Side-chain replacements in a minibinder against a Roadblock/LAMTOR2 domain protein

The target is a Roadblock/LAMTOR2 domain-containing protein from Gemmatimonadota.

Target sequence: MERLDLGEIQDAFSTPLEQFVRDSGVRLAVLINRSGQILAQHGFDRFYDLIGVAALAAGINASSRALASQLGEDQFEHLHHAGQVRQLFLGHFDSAAGQLMLVTVFDDSSSIGLVRVFFEDFVRRIRQLPEMDVARSSVSAREFEAELESSLDRLFQDLIGG

Starting binder sequence: MSKKEKKKLIKKLLKMARKILRKARKFVKAVEEIEEEEDDDDDDDDEEDLQLLIQIQMNSFRYKMKKLAKETKEIAAQ

In silico complex, binder last:
Amino acid sequence: MERLDLGEIQDAFSTPLEQFVRDSGVRLAVLINRSGQILAQHGFDRFYDLIGVAALAAGINASSRALASQLGEDQFEHLHHAGQVRQLFLGHFDSAAGQLMLVTVFDDSSSIGLVRVFFEDFVRRIRQLPEMDVARSSVSAREFEAELESSLDRLFQDLIGG
Amino acid sequence: MSKKEKKKLIKKLLKMARKILRKARKFVKAVEEIEEEEDDDDDDDDEEDLQLLIQIQMNSFRYKMKKLAKETKEIAAQ
């Protein structure tokens, strides 16, 4: 079946993600959900299969959660894999969009300490987005469309009426 | 800002608002098509997450429209 265009979510998440990349100095950051859907991305991604990386990261998270459960934990805080040149940070957090994970690739341009500090800042910024205030979840798609049409009509009327 | 510059900016902002509505209508059609295909066995966490994403996407449209409307009214009132 046809996938949904989540471009508005990408727009909303892109600003805090871009800030995270600038602050932390990482090469690439990708925000995904539990199923590995990419919600936003920023950085040097020319040499990566981002869809493949997202799927593998989602699988790693699921396996890590299962391992934590075997040890009597709900889940581990985050995962860090250090290679000789590149390092990987996998940080997860709960949100109004469910559990999300930030997949981060960095090298000597950053450090695990900086990444962890700015990850906490990133999580705070995501949770504070007005788009994440979803207290009303019972509105049908048709009701939403009508609501948005009415908003535009009111704007036009206010400009005419002065 | 001159009267001509204000009119041009308001026209641009209204064009952006109409684009938001057009994108929202396309999104609604896609949601309705998915709902017509219901009852797969993949509706555990995946369907729950999908419904959360649908709500966030709708909220994103709402926020963008609200922000544009506020900006347009502020420019018009100058």

Nothing here was measured: all structures and effects on binding are computed predictions.

The first variant, Leu53→Lys/Ala69→Leu, alters the binder's second helix, where Leu53 rests on target Ile9 and Leu39, and Ala69 on target Leu155. The pair is predicted to make the binder bind far worse. The model cannot place this variant reliably, so its contacts are unknown. A charge in a hydrophobic site and crowding at position 69 are both plausible causes.

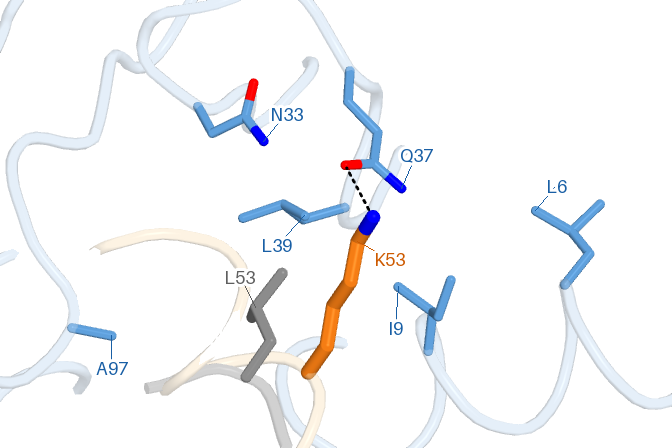
Leu53→Lys, with the old side chain in gray, the new one in orange and target residues, including Ile9 and Leu39, in blue. Only one of the repeated predictions is pictured each time, with dashes for its possible hydrogen bonds; the text goes by what most predictions agree on, which may be fewer bonds.

Tyr63→Lys replaces a second-helix ring lying against target Pro130 and Glu131. Predicted affinity is retained from the parent, the best design so far, which stays in place. Lysine leaves Pro130 but forms a salt bridge with Glu131, apparently an even exchange.

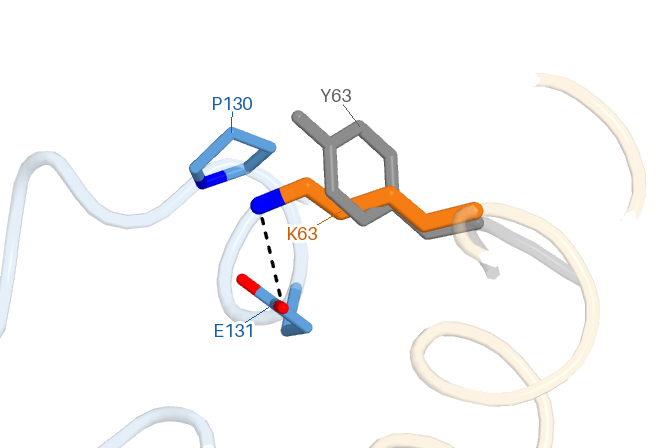
Tyr63→Lys beside target Pro130 and Glu131.

Thr72, late in the binder's second helix, touches target Leu155 and Leu159. Given Thr72→Trp, the model expects greatly diminished binding. Tryptophan meets target Asp158 and Leu159, while binder Leu14 loses both target leucines and Ala69 loses Leu155. The large ring probably pries this end of the interface apart.

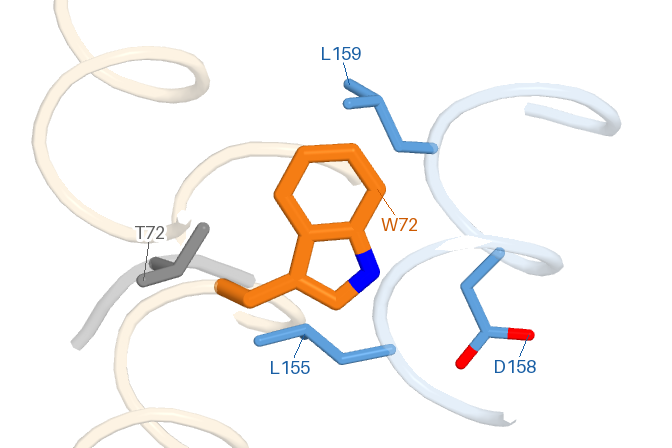
Thr72→Trp with target Leu155, Asp158 and Leu159.

Leu53→Phe/Gln57→Arg changes the leucine on target Ile9 and Leu39, and a glutamine one turn along that hydrogen-bonds to the backbone of target Asp5, Glu8 and Ile9. The predicted effect is much weaker binding. Phenylalanine trades Ile9 for target Leu6, and arginine gives up the backbone bonds for a salt bridge to Glu8, which binder Lys64 then loses. The bridge seems poor compensation, though either replacement could be responsible.

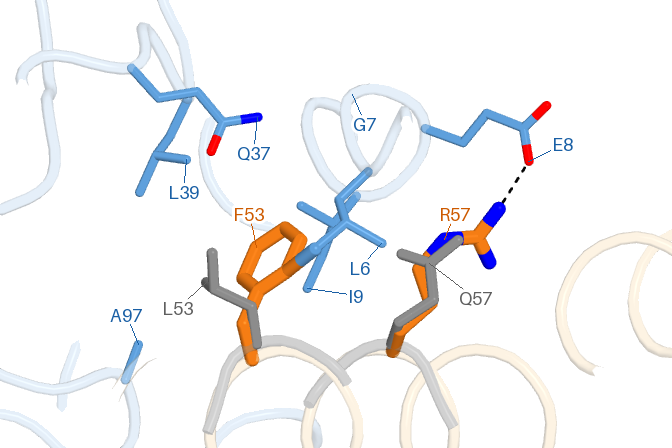
Leu53→Phe/Gln57→Arg with target Leu6, Glu8, Ile9 and Leu39.

Val28→Phe/Thr72→Ile involves a first-helix valine against target Ala141 and Phe144, and the threonine against target Leu155 and Leu159. In the prediction, it leaves a weaker binder. Both positions keep their partners and phenylalanine adds target Glu145, but binder Ala24 loses target Phe144, and binder Arg62 and Lys73 also lose packing. Extra bulk may be displacing these neighbors.

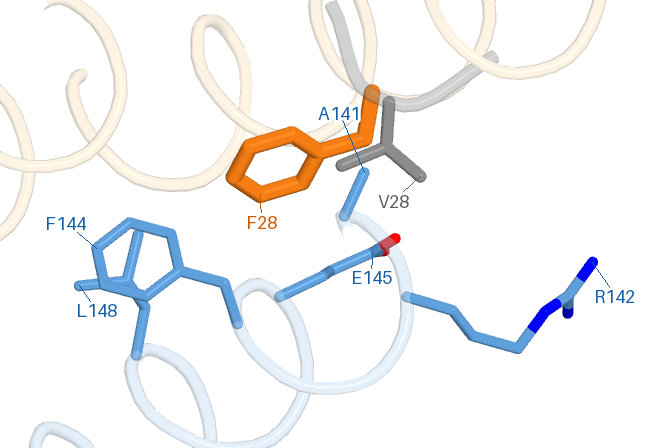
Val28→Phe with target Ala141, Phe144 and Glu145.

In Leu21→Tyr/Phe61→Leu, the first-helix leucine starts against target Leu148 and Glu149, and the second-helix phenylalanine against target Glu8 and Phe144. The variant is predicted to bind worse. Tyrosine adds target Leu152 and a hydrogen bond to target Glu145, but binder Arg25 loses its salt bridge to Glu149. Leu61 keeps the same partners with a smaller, nonaromatic surface. Either change could account for the decline.

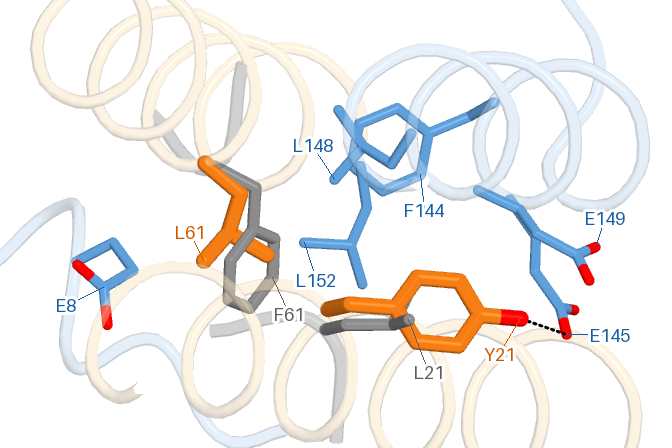
Leu21→Tyr/Phe61→Leu with target Glu8, Phe144, Glu145, Leu148 and Glu149.

Ser60→Phe enlarges a small second-helix residue touching target Glu8. Modelled affinity falls below the parent's. The ring also reaches target Ile9, Ala12 and Glu131, but binder Asn59 loses its hydrogen bond to the backbone of target Asp133. The added surface probably comes at the cost of disturbing that loop.

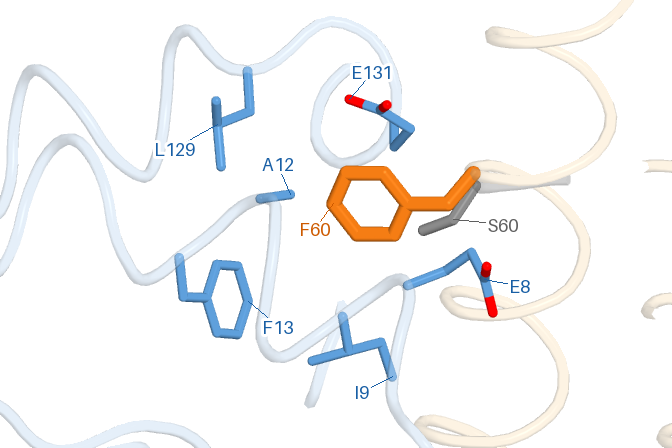
Ser60→Phe with target Glu8, Ile9, Ala12 and Glu131.

Leu53→Phe/Lys73→Asn changes the leucine on target Ile9 and Leu39, and a second-helix lysine that lies on target Leu155 and pairs with target Asp158. Here the model expects sharply diminished binding. Asparagine only grazes Asp158. Phenylalanine spreads to target Met1, Asn33 and Ala97, while binder Gln57 loses its backbone bond to target Glu8. Crowding at position 53 would fit both variants with phenylalanine there, but the lost salt bridge may also count.

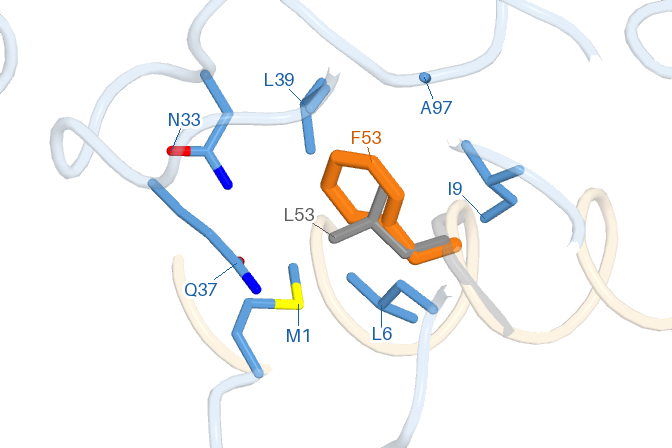
Leu53→Phe with target Met1, Ile9, Asn33, Leu39 and Ala97.

Phe27→His/Met58→Ile alters a first-helix ring on target Leu4 and a second-helix methionine on target Phe144. The predicted effect is weaker binding. Both keep their partners, although binder Ile54 loses Leu4. Polar histidine may cover a leucine less well, and branched isoleucine has less reach than methionine; their effects cannot be separated.

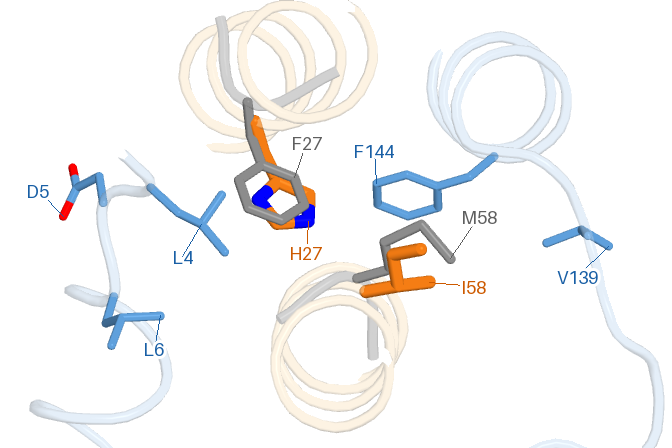
Phe27→His/Met58→Ile with target Leu4 and Phe144.

Phe61→Leu/Ala76→Asn changes the ring against target Glu8 and Phe144, and an alanine near the binder's C terminus that brushes target Leu159. The result is predicted to be a weaker binder. Asparagine hydrogen-bonds to the backbone of target Asp158, and Leu61 keeps the ring's partners, but binder Ala69 loses target Leu155. Both variants with Leu61 decline, which suggests, without proving, that the ring matters.

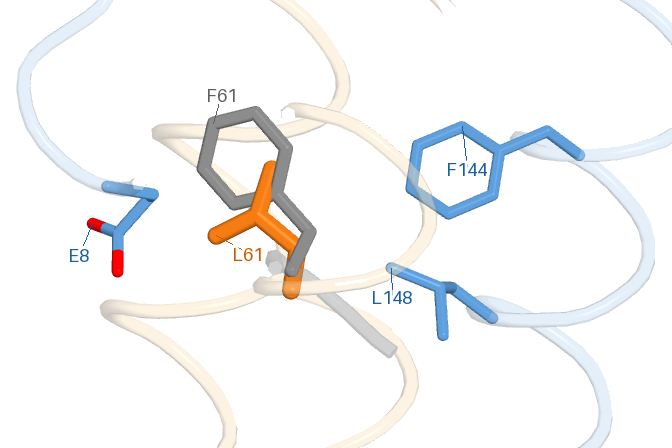
Phe61→Leu with target Glu8, Phe144 and Leu148.

Arg25→Lys/Ile56→Val shortens a first-helix arginine salt-bridged to target Glu145 and Glu149, and a second-helix isoleucine among target Ile9, Ala96, Ala97, Met132 and Val134. The pair is predicted to make the binder bind better, and the variant becomes the parent. Lysine bridges only to Glu149, valine releases Val134, and binder Gln55 gains a hydrogen bond to the backbone of target Val139. Smaller side chains may let the helices settle, but the contacts do not clearly explain the gain or assign it to either replacement.

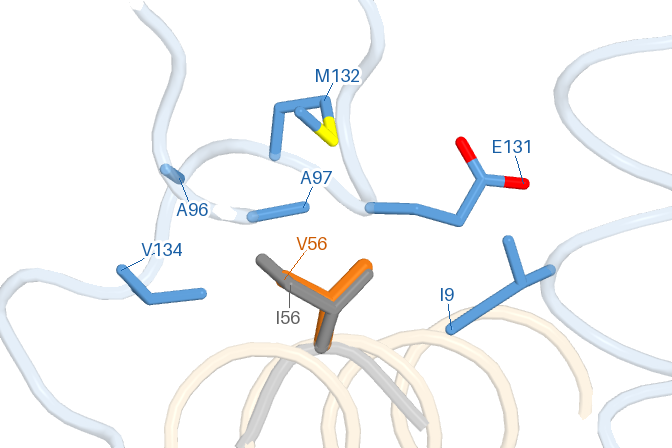
Ile56→Val with target Ile9, Ala96, Ala97, Met132 and Val134.

Leu52→Ala trims a second-helix residue touching target Ala97. Computed affinity stays about level, and the parent is kept. Alanine still reaches Ala97, so the rest of the leucine probably contributes little.

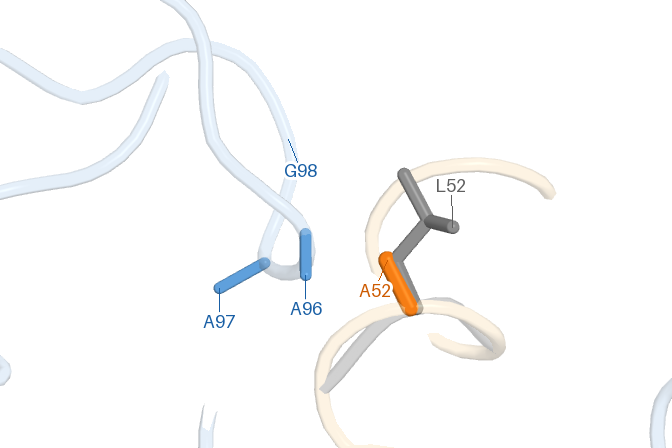
Leu52→Ala with target Ala96, Ala97 and Gly98.

In this parent, binder Met58 touches target Ala141 and Phe144. Given Met58→Phe, the model expects improved binding, and the replacement is carried forward. The ring keeps both partners and adds target Val139, while binder Val31 gains target Leu4. A broad, rigid side chain seems to fill this hydrophobic patch better than methionine, consistent with the lack of benefit in the variant carrying isoleucine.

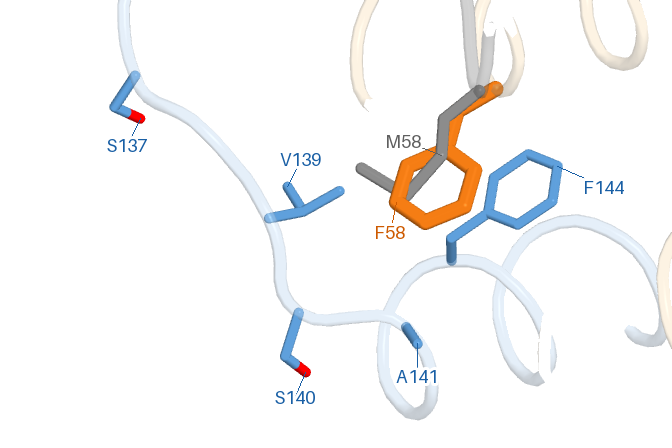
Met58→Phe with target Val139, Ala141 and Phe144.

Asp45→Glu/Tyr63→Arg changes second-helix residues that now graze target Arg34 and rest on target Pro130, respectively. Binding is predicted to be neither stronger nor weaker, so the parent stands. Glutamate forms a salt bridge with Arg34 and arginine touches Pro130 and target Glu131, while binder Val56 and Ser60 lose some packing. As with lysine, position 63 appears tolerant of a long cationic side chain.

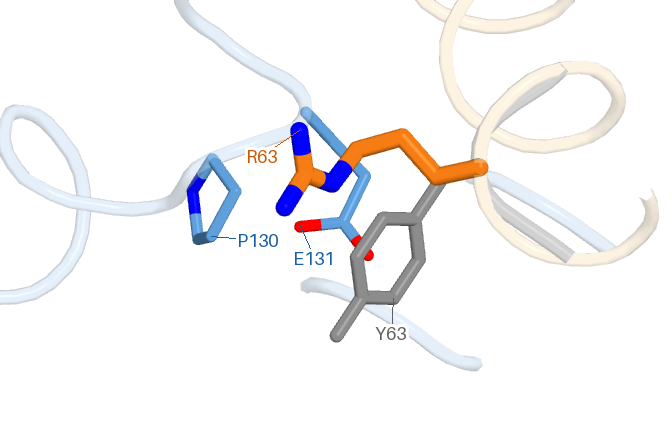
Tyr63→Arg beside target Pro130 and Glu131.

Lys25→Phe/Leu52→Phe replaces the lysine that touches target Glu145 and pairs with Glu149, and the leucine on target Ala97. The model predicts a weaker binder. Phe25 adds target Leu148 but cannot form a salt bridge, and Phe52 extends to target Ala96, Met132 and Val134. Binder Leu14, Leu21 and Ala24 each lose packing. An uncharged ring between glutamates is a plausible liability, though the bulk at position 52 may contribute.

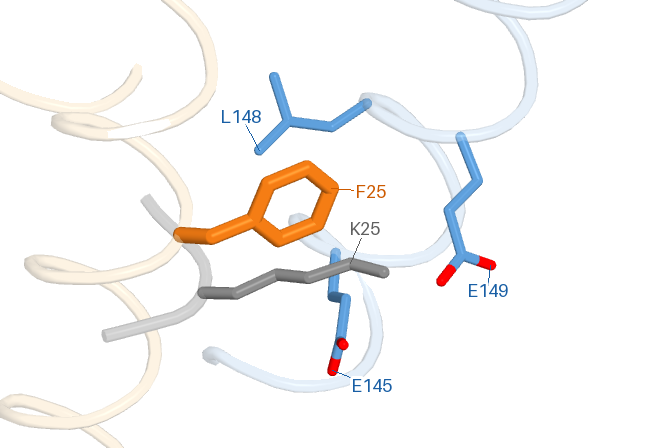
Lys25→Phe with target Glu145, Leu148 and Glu149.

Asp45→Glu alone lengthens the binder residue that grazes target Arg34. Predicted affinity is essentially that of the parent, which is kept. The salt bridge forms again, but such a pair, if exposed to water, may gain little more than it costs in lost hydration and mobility.

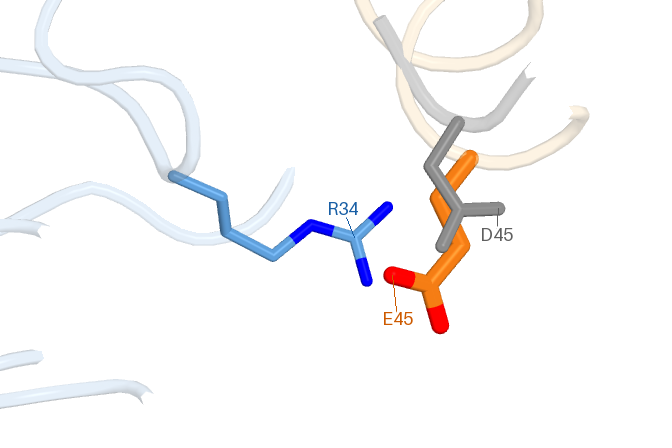
Asp45→Glu beside target Arg34.

Glu37→Leu/Glu38→Asp lies where the binder's first helix gives way to a loop; Glu37 touches target Met1, and Glu38 hardly reaches it. The model expects unaltered binding, and the parent remains. Neither new residue holds a lasting contact, suggesting that these links to the target's N terminus are dispensable.

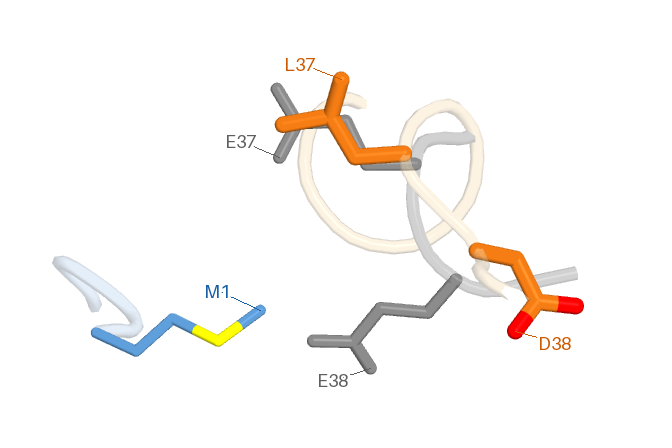
Glu37→Leu/Glu38→Asp near target Met1.

Leu21→Tyr/Gln57→Lys changes the leucine now against target Leu148, Glu149 and Leu152, and the glutamine bonded to the backbone of target Asp5, Glu8 and Ile9. The expected effect is far weaker binding. Tyrosine keeps the leucine's partners and hydrogen-bonds to Glu149, whereas lysine retains only a contact with Ile9. Like arginine, it seems unable to stand in for an amide that both donates and accepts hydrogen bonds, although tyrosine may share the blame.

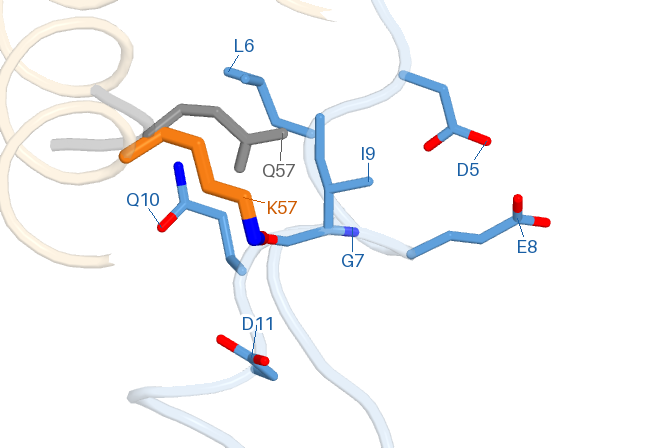
Gln57→Lys with target Asp5, Leu6, Glu8 and Ile9.

Phe27→Ala/Leu53→Tyr replaces the ring now covering target Leu4 and Leu6, and the leucine on target Ile9 and Leu39. It leaves a much weaker binder in the prediction, and the parent is kept. Alanine retains only Leu6, tyrosine makes only glancing contacts, and binder Gln57 loses its backbone bonds to target Asp5 and Glu8. Lost cover at position 27 and a poor fit at 53 may both unsettle the target's N-terminal segment.

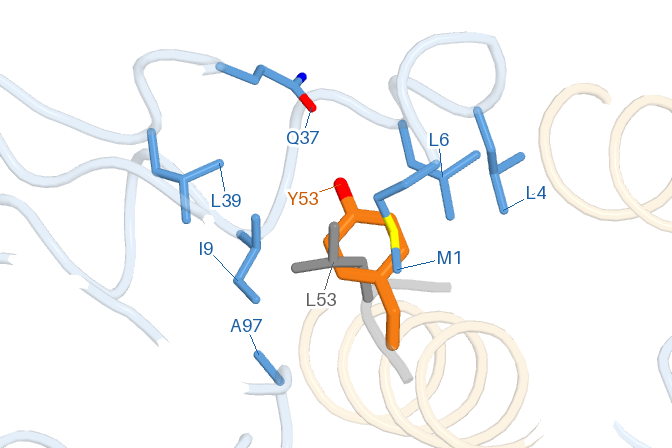
Leu53→Tyr with target Leu4, Leu6, Ile9 and Leu39.

The best design overall carries Arg25→Lys/Ile56→Val/Met58→Phe. It is predicted to bind better than the starting design, and its interface is modelled with confidence.

Final binder sequence: MSKKEKKKLIKKLLKMARKILRKAKKFVKAVEEIEEEEDDDDDDDDEEDLQLLIQVQFNSFRYKMKKLAKETKEIAAQ

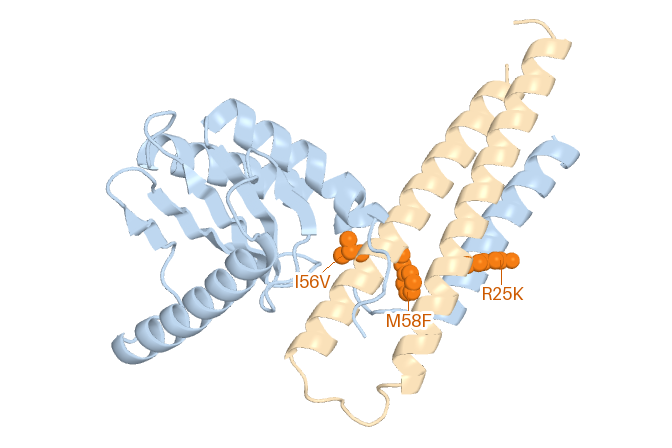
The final complex, with the target in pale blue, the binder in pale orange and the side chains that differ from the start as orange spheres.

The predictions favor a binder that holds the target's N-terminal segment with closely fitted side chains: Leu53 on target Ile9 and Leu39, Gln57 bonded to the target backbone, and Phe27 over target Leu4 and Leu6. Every variant that replaces Leu53 or Gln57 fares far worse, although each includes a second replacement. Nearby, the favored design has valine at position 56 and a small residue at 60, with binder Asn59 bonded to the backbone of the target's loop around Asp133.

Along the target's C-terminal helix, the predictions favor hydrophobic contacts of the appropriate size. Phenylalanine at binder position 58, against target Val139, Ala141 and Phe144, is the one improvement traced to a single replacement. Binder Phe61, Val28 and Leu21 appear worth keeping, as do compact residues at 69 and 72 facing target Leu155, and lysines at 25 and 73 opposite target Glu149 and Asp158.

Binder positions 37, 38, 45 and 63 tolerate the replacements tried, and 52 tolerates alanine, but the new salt bridges at 45 and 63 bring no predicted gain. The predictions argue against large rings at 53, 60 and 72, a charge at 53 or 57, and added contacts that come at the expense of existing backbone hydrogen bonds.